Editing a nanobody against the UPF0250 protein DD827_04520

The starting design is a nanobody modelled against strands and adjoining loops of DD827_04520, a UPF0250 protein from Gammaproteobacteria. Every structure and binding effect here is a computer prediction, not an experimental finding.

Target sequence: MTEETENCEEDTLFEFPCEFPIKVMGADQEKLSEVLREALQQHSPECVDREFTLRPSSKGRFVGITVTITATSKPQLDAIYQALSDSKEVLVAL

Starting nanobody: EVQLVESGGGLVQAGGSLRLSCVASGISIEGDFMAWYRQPPGNERDWVATIMDGETYYADSVKGRFTVSRDNAKNTLYLQMNSLEPEDTATYYCWDLEDSIWGQGTLVTVSS

Predicted structure:
């Protein structure tokens, strides 16, 4: 397999472990990156050094960051999303 | 004046289909992060679906039944709702992140 075969984006249908893209949006790129890295350090430390893909929003007021992690359980994902949700730097977490 | 206007709601029997529209004026929605939310009677507003840069995401409760899409030429966001269930009864709102604007909502009622 050149890639994980499971699609975690609809995680009710798939088993762990799987490759899961986490996507966040915020106004401040540096602070958004720091929040995302910290959530990974705390809940997915093997993925903390994963590469971030950054894309400005259509009108440039926000930035999107995507990181793909190897998700190992639903509680792990829930903990990551809770940490992201708790930060005012994260306007959107998908 | 900048606004989003939803339409296409109505009364439909369970198992039926509806297509909602969200027409934007005063802004271009091309490429914007946009979402549909819904608010069931007496409940909080819940996320339904998101479109961003050609990617789409869905709440588990609507996966496989609902499809979000965008027509840039018409400056319109759509929500195609198939296999409707009474639990889908809600006021549906569209939202644009970039301009921080909500529509006024369109009511969908699904009867058994």
């Amino acid at each position: 397999m050149t890639e994980e075969t499971e699609n975690c984006e609809e995680d009710t249908l798939f088993e762990f472990p799987c490759e899961f893209p986490i996507k966040v949006m915020g106004a401040d790129q540096e602070k958004l990156s720091e929040v995302l890295r910290e959530a990974l350090q705390q809940h997915s430390p093997e993925c903390v050094d994963r590469e971030f893909t950054l894309r400005p929003s259509s009108k440039g007021r926000f930035v999107g960051i995507t990181v793909t992690i190897t998700a190992t359980s639903k509680p792990q994902l829930d903990a990551i999303y809770q940490a992201l949700s708790d930060s005012k730097e994260v306007l959107v977490a998908l | 004046e900048v606004q989003l206007v939803e339409s296409g709601g109505g009364l439909v029997q369970a198992g039926g289909s509806l297509r909602l529209s969200c027409v934007a004026s005063g802004i271009s929605i091309e490429g914007d992060f946009m979402a549909w939310y819904r608010q069931p009677p007496g409940n909080e507003r819940d996320w339904v679906a998101t479109i961003m840069d050609g990617e789409t995401y869905y709440a588990d409760s609507v996966k496989g039944r609902f499809t979000v899409s965008r027509d840039n030429a018409k400056n319109t966001l759509y929500l195609q709702m198939n296999s409707l269930e009474p639990e889908d009864t809600a006021t549906y709102y569209c939202w644009d992140l970039e301009d921080s604007i909500w529509g006024q909502g369109t009511l969908v009622t699904v009867s058994s």

Numbering runs sequentially along each chain, without an antibody scheme. The binder's F33, W47, T50, M52, Y57, W95 and L97 cover a nonpolar patch formed by the target's M25, F62, V92 and L94. Nearby, the binder's acidic D32, D53, E55 and D99 meet the target's basic K23, R55, K59 and R61. This design is the current lead at the outset, and edits always refer to the binder.

1. Problem: What do M52E in CDR2 and E98D in CDR3 do? M52 rests on target M25, while E98 hydrogen-bonds to target S57 and the backbone of K59 and R61. Solution: Predicted binding is stronger, and both edits enter the current lead. E52 forms salt bridges with target K23 and R55, and D98 adds hydrogen bonds to target S58. An acid between basic residues and a shorter acid against the loop could each help.

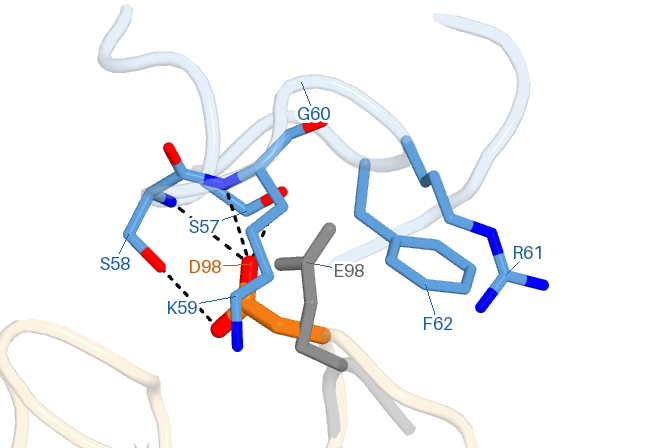
E98D beside target S57 to F62, with the old side chain gray, the new one orange and target residues blue. Here and below, any dashes link polar atoms that lie close in one sampled model; the text follows the consensus of the predictions, so the two can differ.

2. Problem: D98 hydrogen-bonds along the target's S57 to R61 loop, and S100 to target R61. How do D98P and S100K fare? Solution: The design ranks far lower, with no dependable binding arrangement. Proline cannot supply aspartate's hydrogen bonds, and lysine may repel R61; either could be responsible.

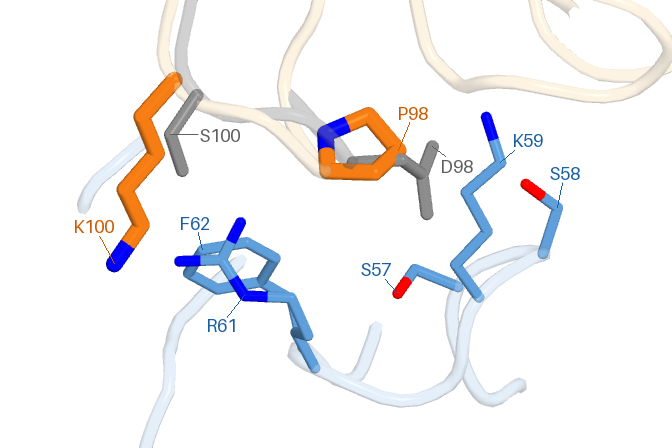
D98P and S100K, overlaid on the earlier design's pose, near target S57, S58, K59, R61 and F62.

3. Problem: F33 in CDR1 lies against target M25, V92 and L94, and D53 pairs with target R55. What follows from F33D with D53Q? Solution: Predicted affinity is much lower, and the binder's placement becomes uncertain. A charge on the nonpolar patch is probably costly, though D53Q also removes an ion pair.

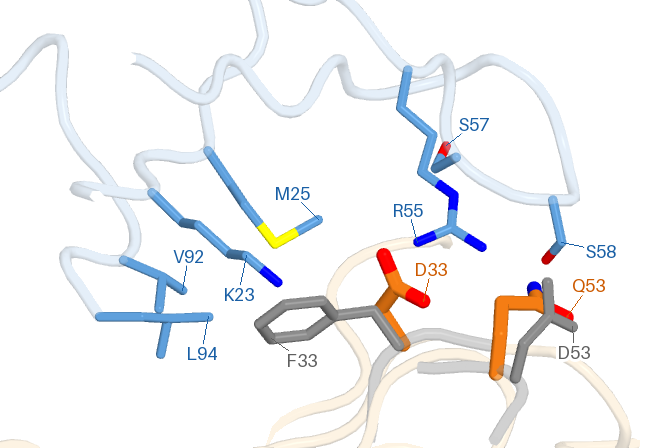
F33D and D53Q with target K23, M25, R55, V92 and L94.

4. Problem: E52 bridges target K23 and R55. What happens with E52T alone? Solution: The edit is computed to be highly unfavorable, leaving no trustworthy model of the complex. Short, neutral threonine likely offers neither glutamate's salt bridges nor methionine's reach to target M25.

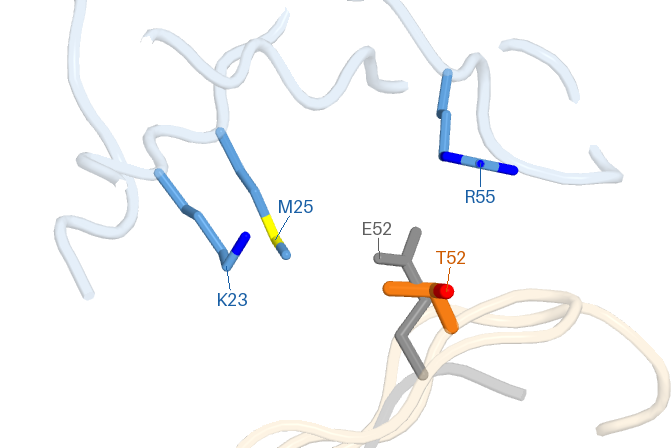
E52T near target K23, M25 and R55.

5. Problem: D32 bonds to target S58 and pairs with K59, while F33 covers the nonpolar patch. What is the effect of D32N and F33Y? Solution: Predicted binding is far weaker, and how the chains meet is unresolved. Both edits preserve shape fairly well, so the missing charge, the added hydroxyl or both may be to blame.

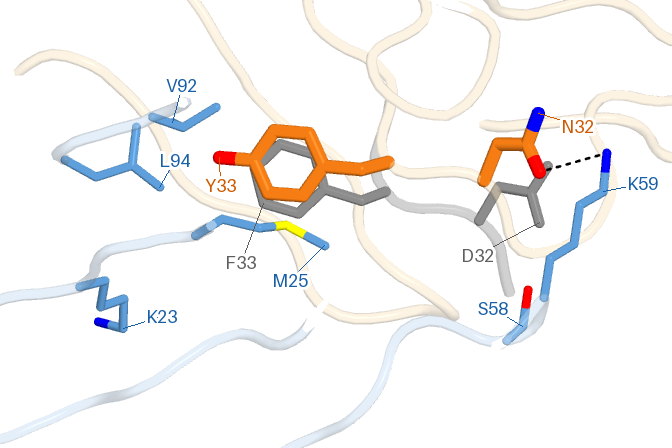
F33Y and D32N with target M25, S58, K59, V92 and L94.

6. Problem: S28 in CDR1 hydrogen-bonds to target K59 through its backbone, and E52 pairs with target K23 and R55. Where do S28W and E52Y rank? Solution: The design ranks much lower and cannot be placed reliably. Tyrosine gives up the charge and may fit less easily than flexible methionine, but the tryptophan's share is unknown.

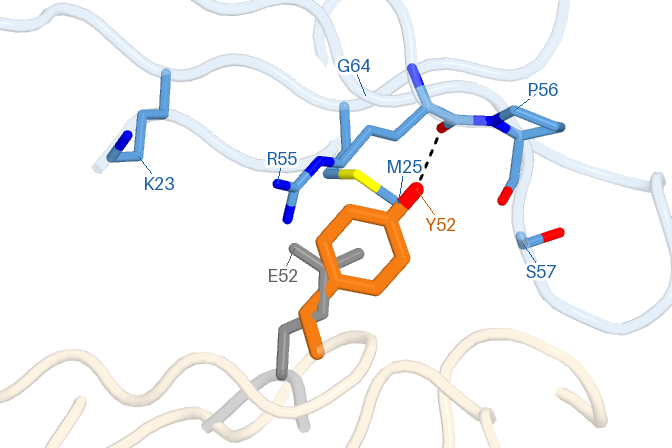
E52Y among target K23, M25, R55 and S57.

7. Problem: W95 in CDR3 leans on target V92. What does W95Y change? Solution: Predicted affinity is far lower, with no settled orientation for the binder. The larger indole ring may be needed to cover V92 or to support the binder's own loop.

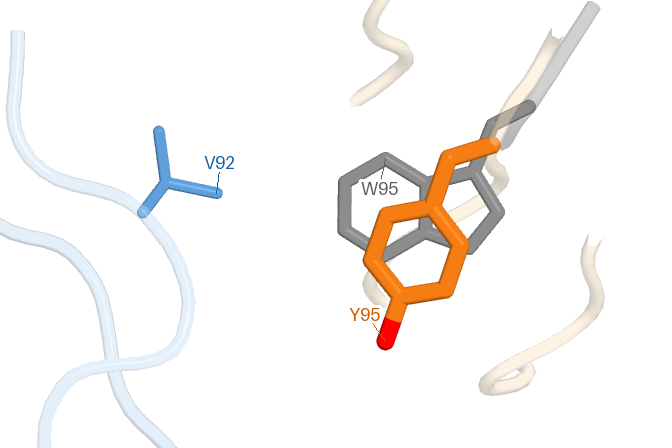
W95Y next to target V92.

8. Problem: Y57 in CDR2 touches target L94, and D98 bonds to the target's S57 to R61 loop. How does Y57Q with D98F compare? Solution: The pair is computed to be very unfavorable, and the modelled complex is doubtful. Phenylalanine cannot make the acid's hydrogen bonds, and glutamine lacks a ring to cover L94; either loss may matter.

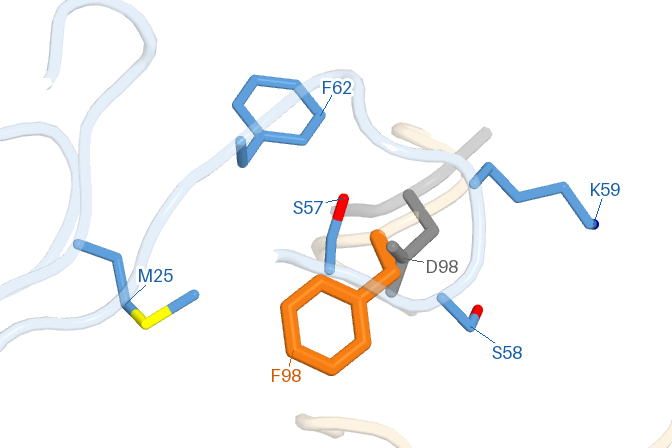
D98F with target M25, S57, S58, K59 and F62.

9. Problem: With S28's backbone bonded to target K59 and Y57 against target L94, what comes of S28R and Y57I? Solution: Predicted binding is weaker. R28 keeps the backbone bond, but I57 only grazes target K23 and L94. Reduced packing is a plausible cause, although arginine also brings positive charge toward a basic loop.

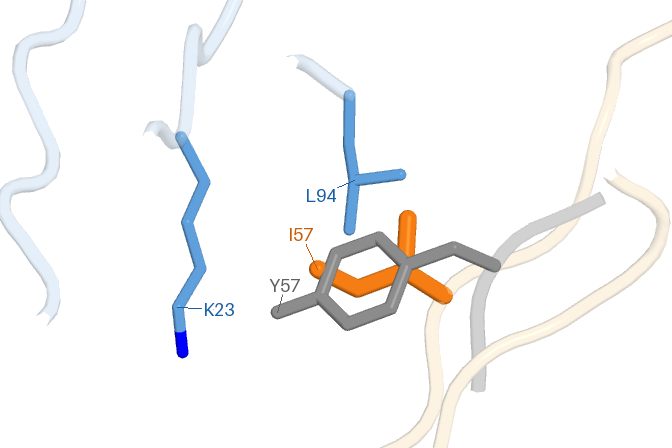
Y57I near target K23 and L94.

10. Problem: L97 in CDR3 nestles against target M25 and F62, and S100 bonds to target R61. What do L97Y and S100D do? Solution: The design ranks far lower, and its binding geometry is unclear. Tyrosine may crowd leucine's space, while any benefit or harm from an acid near R61 cannot be separated out.

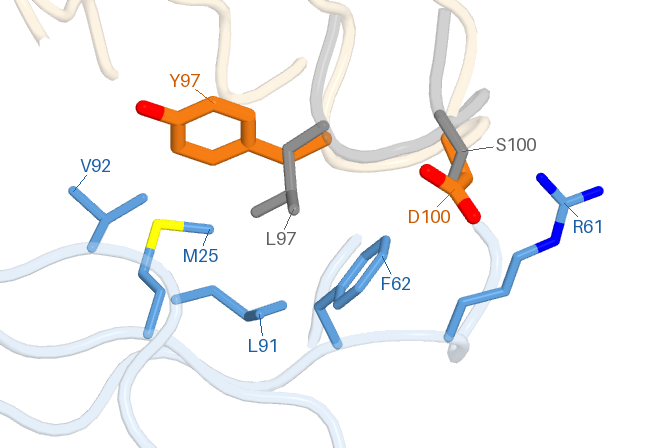
L97Y and S100D with target M25, R61, F62 and V92.

11. Problem: F33 and Y57 both contact target L94, and F33 also reaches M25 and V92. What results from F33E with Y57V? Solution: Predicted affinity is much lower, and no convincing complex emerges. Removing both rings probably uncovers the nonpolar patch, where glutamate is a poor match.

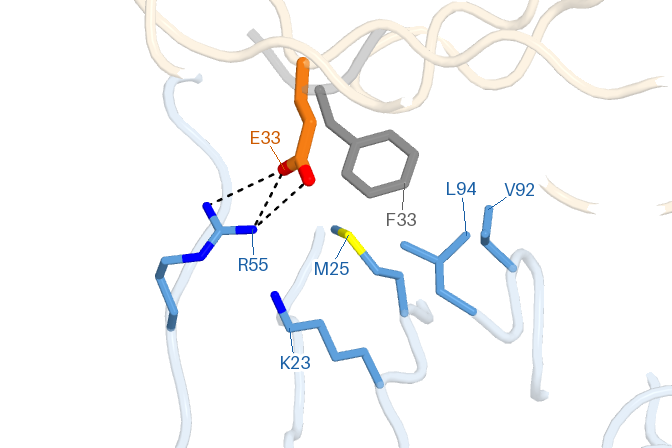
F33E facing target M25, V92 and L94.

12. Problem: In CDR2, G54 has no lasting target contact, and E55 now pairs with target R55. How do G54E and E55D fare? Solution: This design ranks higher and becomes the current lead. D55 keeps the salt bridge, while E54 finds no stable partner. Binder Y57 regains a contact with target K23 that it had at the start, and D53 loses its bridge to R55. The contacts do not clearly explain the gain, though extra negative charge may suit this basic surface.

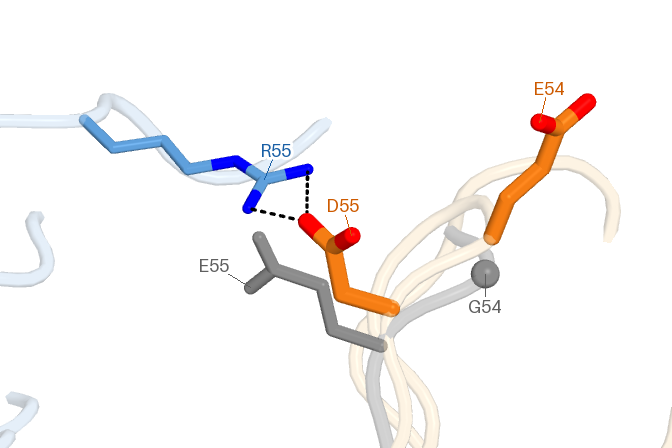
E55D and G54E beside target R55.

13. Problem: G31 in CDR1 just brushes target S58, and S100 bonds to target R61. What is the effect of G31V and S100P? Solution: Predicted binding is much weaker, with the binder's position left in doubt. Both edits restrict the backbone, so either could distort a binding loop.

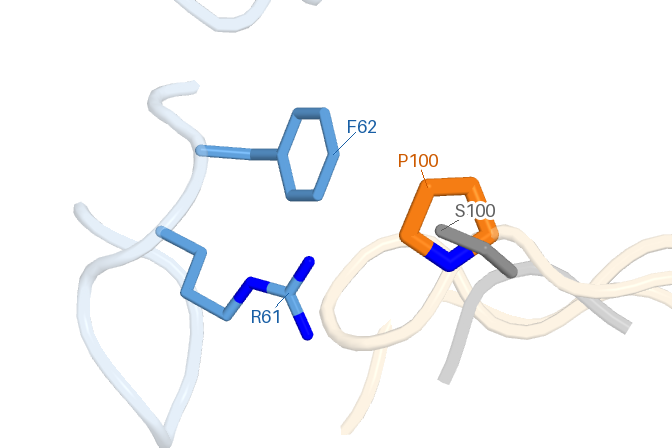
S100P near target R61 and F62.

14. Problem: T50 in CDR2 sits against target L94, and S100 bonds to target R61. What happens with T50I and S100Q? Solution: Predicted affinity is higher, and the current lead takes both edits. I50 stays on L94, Q100 trades the R61 bond for packing against target F62, and framework W47 gains a hydrogen bond to the backbone of target A93. Binder F33 loses touch with L94, and Y57 with target K23. Added nonpolar contact from either edit may outweigh those losses.

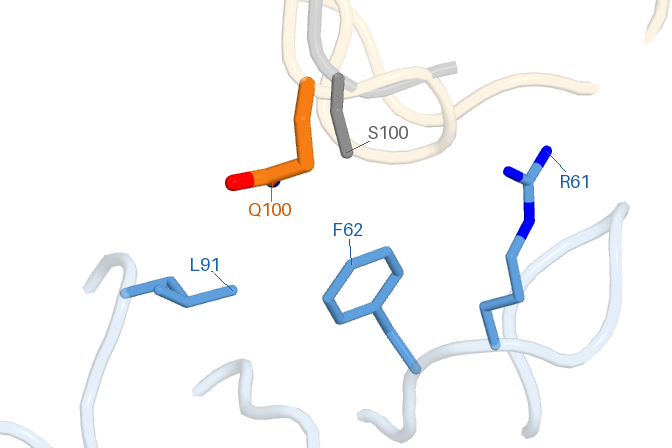
S100Q with target R61, F62 and L91.

15. Problem: F33 now rests on target M25 and V92, and D55 pairs with target R55. Where do F33I and D55G rank? Solution: They rank far lower, yielding no credible bound structure. Isoleucine may not replace a flat ring despite being nonpolar, but the lost salt bridge could also account for the drop.

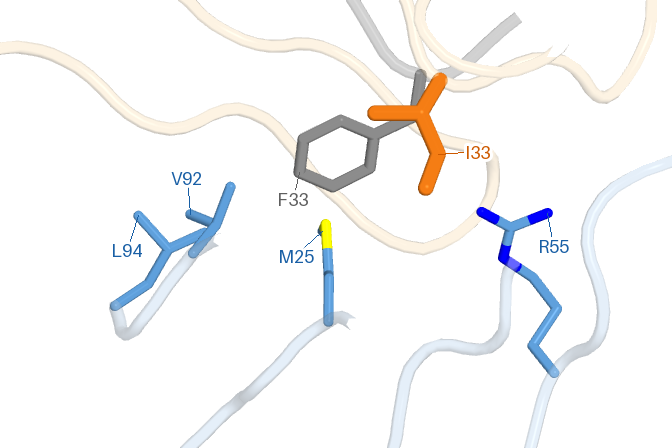
F33I with target M25, R55, V92 and L94.

16. Problem: I50 contacts target L94. What does I50V, which removes one carbon, do? Solution: The edit is computed to be favorable and joins the current lead. V50 still meets L94, while binder F33 returns to L94, Y57 returns to target K23, and W47 gains target V92. Valine probably supplies a nonpolar surface at about threonine's size, leaving room for the neighboring rings.

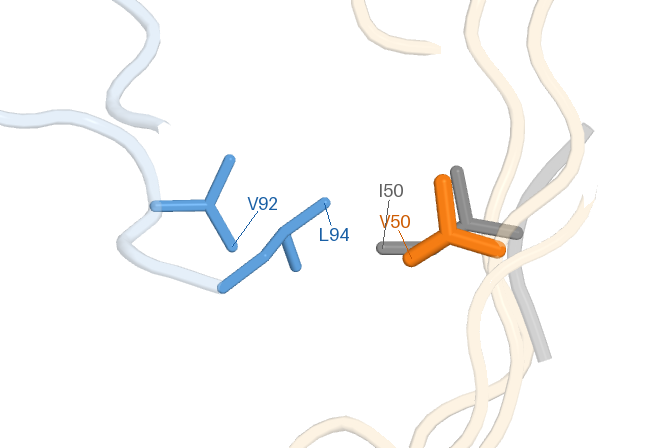
I50V beside target V92 and L94.

The best design overall is design 16, which carries T50V, M52E, G54E, E55D, E98D and S100Q. It ranks far higher than the start, and its interface is predicted with confidence.

Final nanobody: EVQLVESGGGLVQAGGSLRLSCVASGISIEGDFMAWYRQPPGNERDWVAVIEDEDTYYADSVKGRFTVSRDNAKNTLYLQMNSLEPEDTATYYCWDLDDQIWGQGTLVTVSS

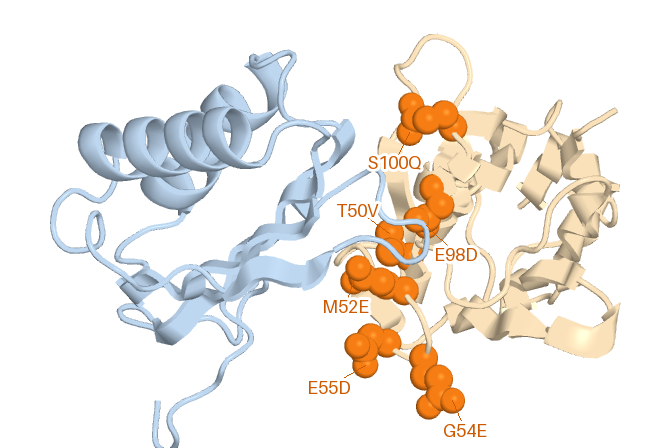
The whole final complex, with the target pale blue, the binder pale orange and side chains that differ from the start as orange spheres.

The predictions favor close nonpolar cover over the target's M25, F62, V92 and L94. The binder provides it with rings at F33, W47, Y57 and W95, leucine at 97, a small valine at 50 and glutamine at 100 against F62. Tryptophan over tyrosine at 95 and valine over isoleucine at 50 are each supported by a single edit. Every design that replaces F33, Y57 or L97 ranks lower, though each also carries another edit.

Around that patch, the predictions favor acids. Binder E52 pairs with target K23 and R55, D55 with R55, and D32 and D99 with K59, while D98 hydrogen-bonds along the S57 to R61 loop. Acid does not necessarily suit every spot, since framework D60 ends up close to the target's like-charged E9. The predictions argue against threonine at 52 and, less directly, against charge at 33, bulk at 52 or 97, nonpolar residues at 98 and proline in CDR3.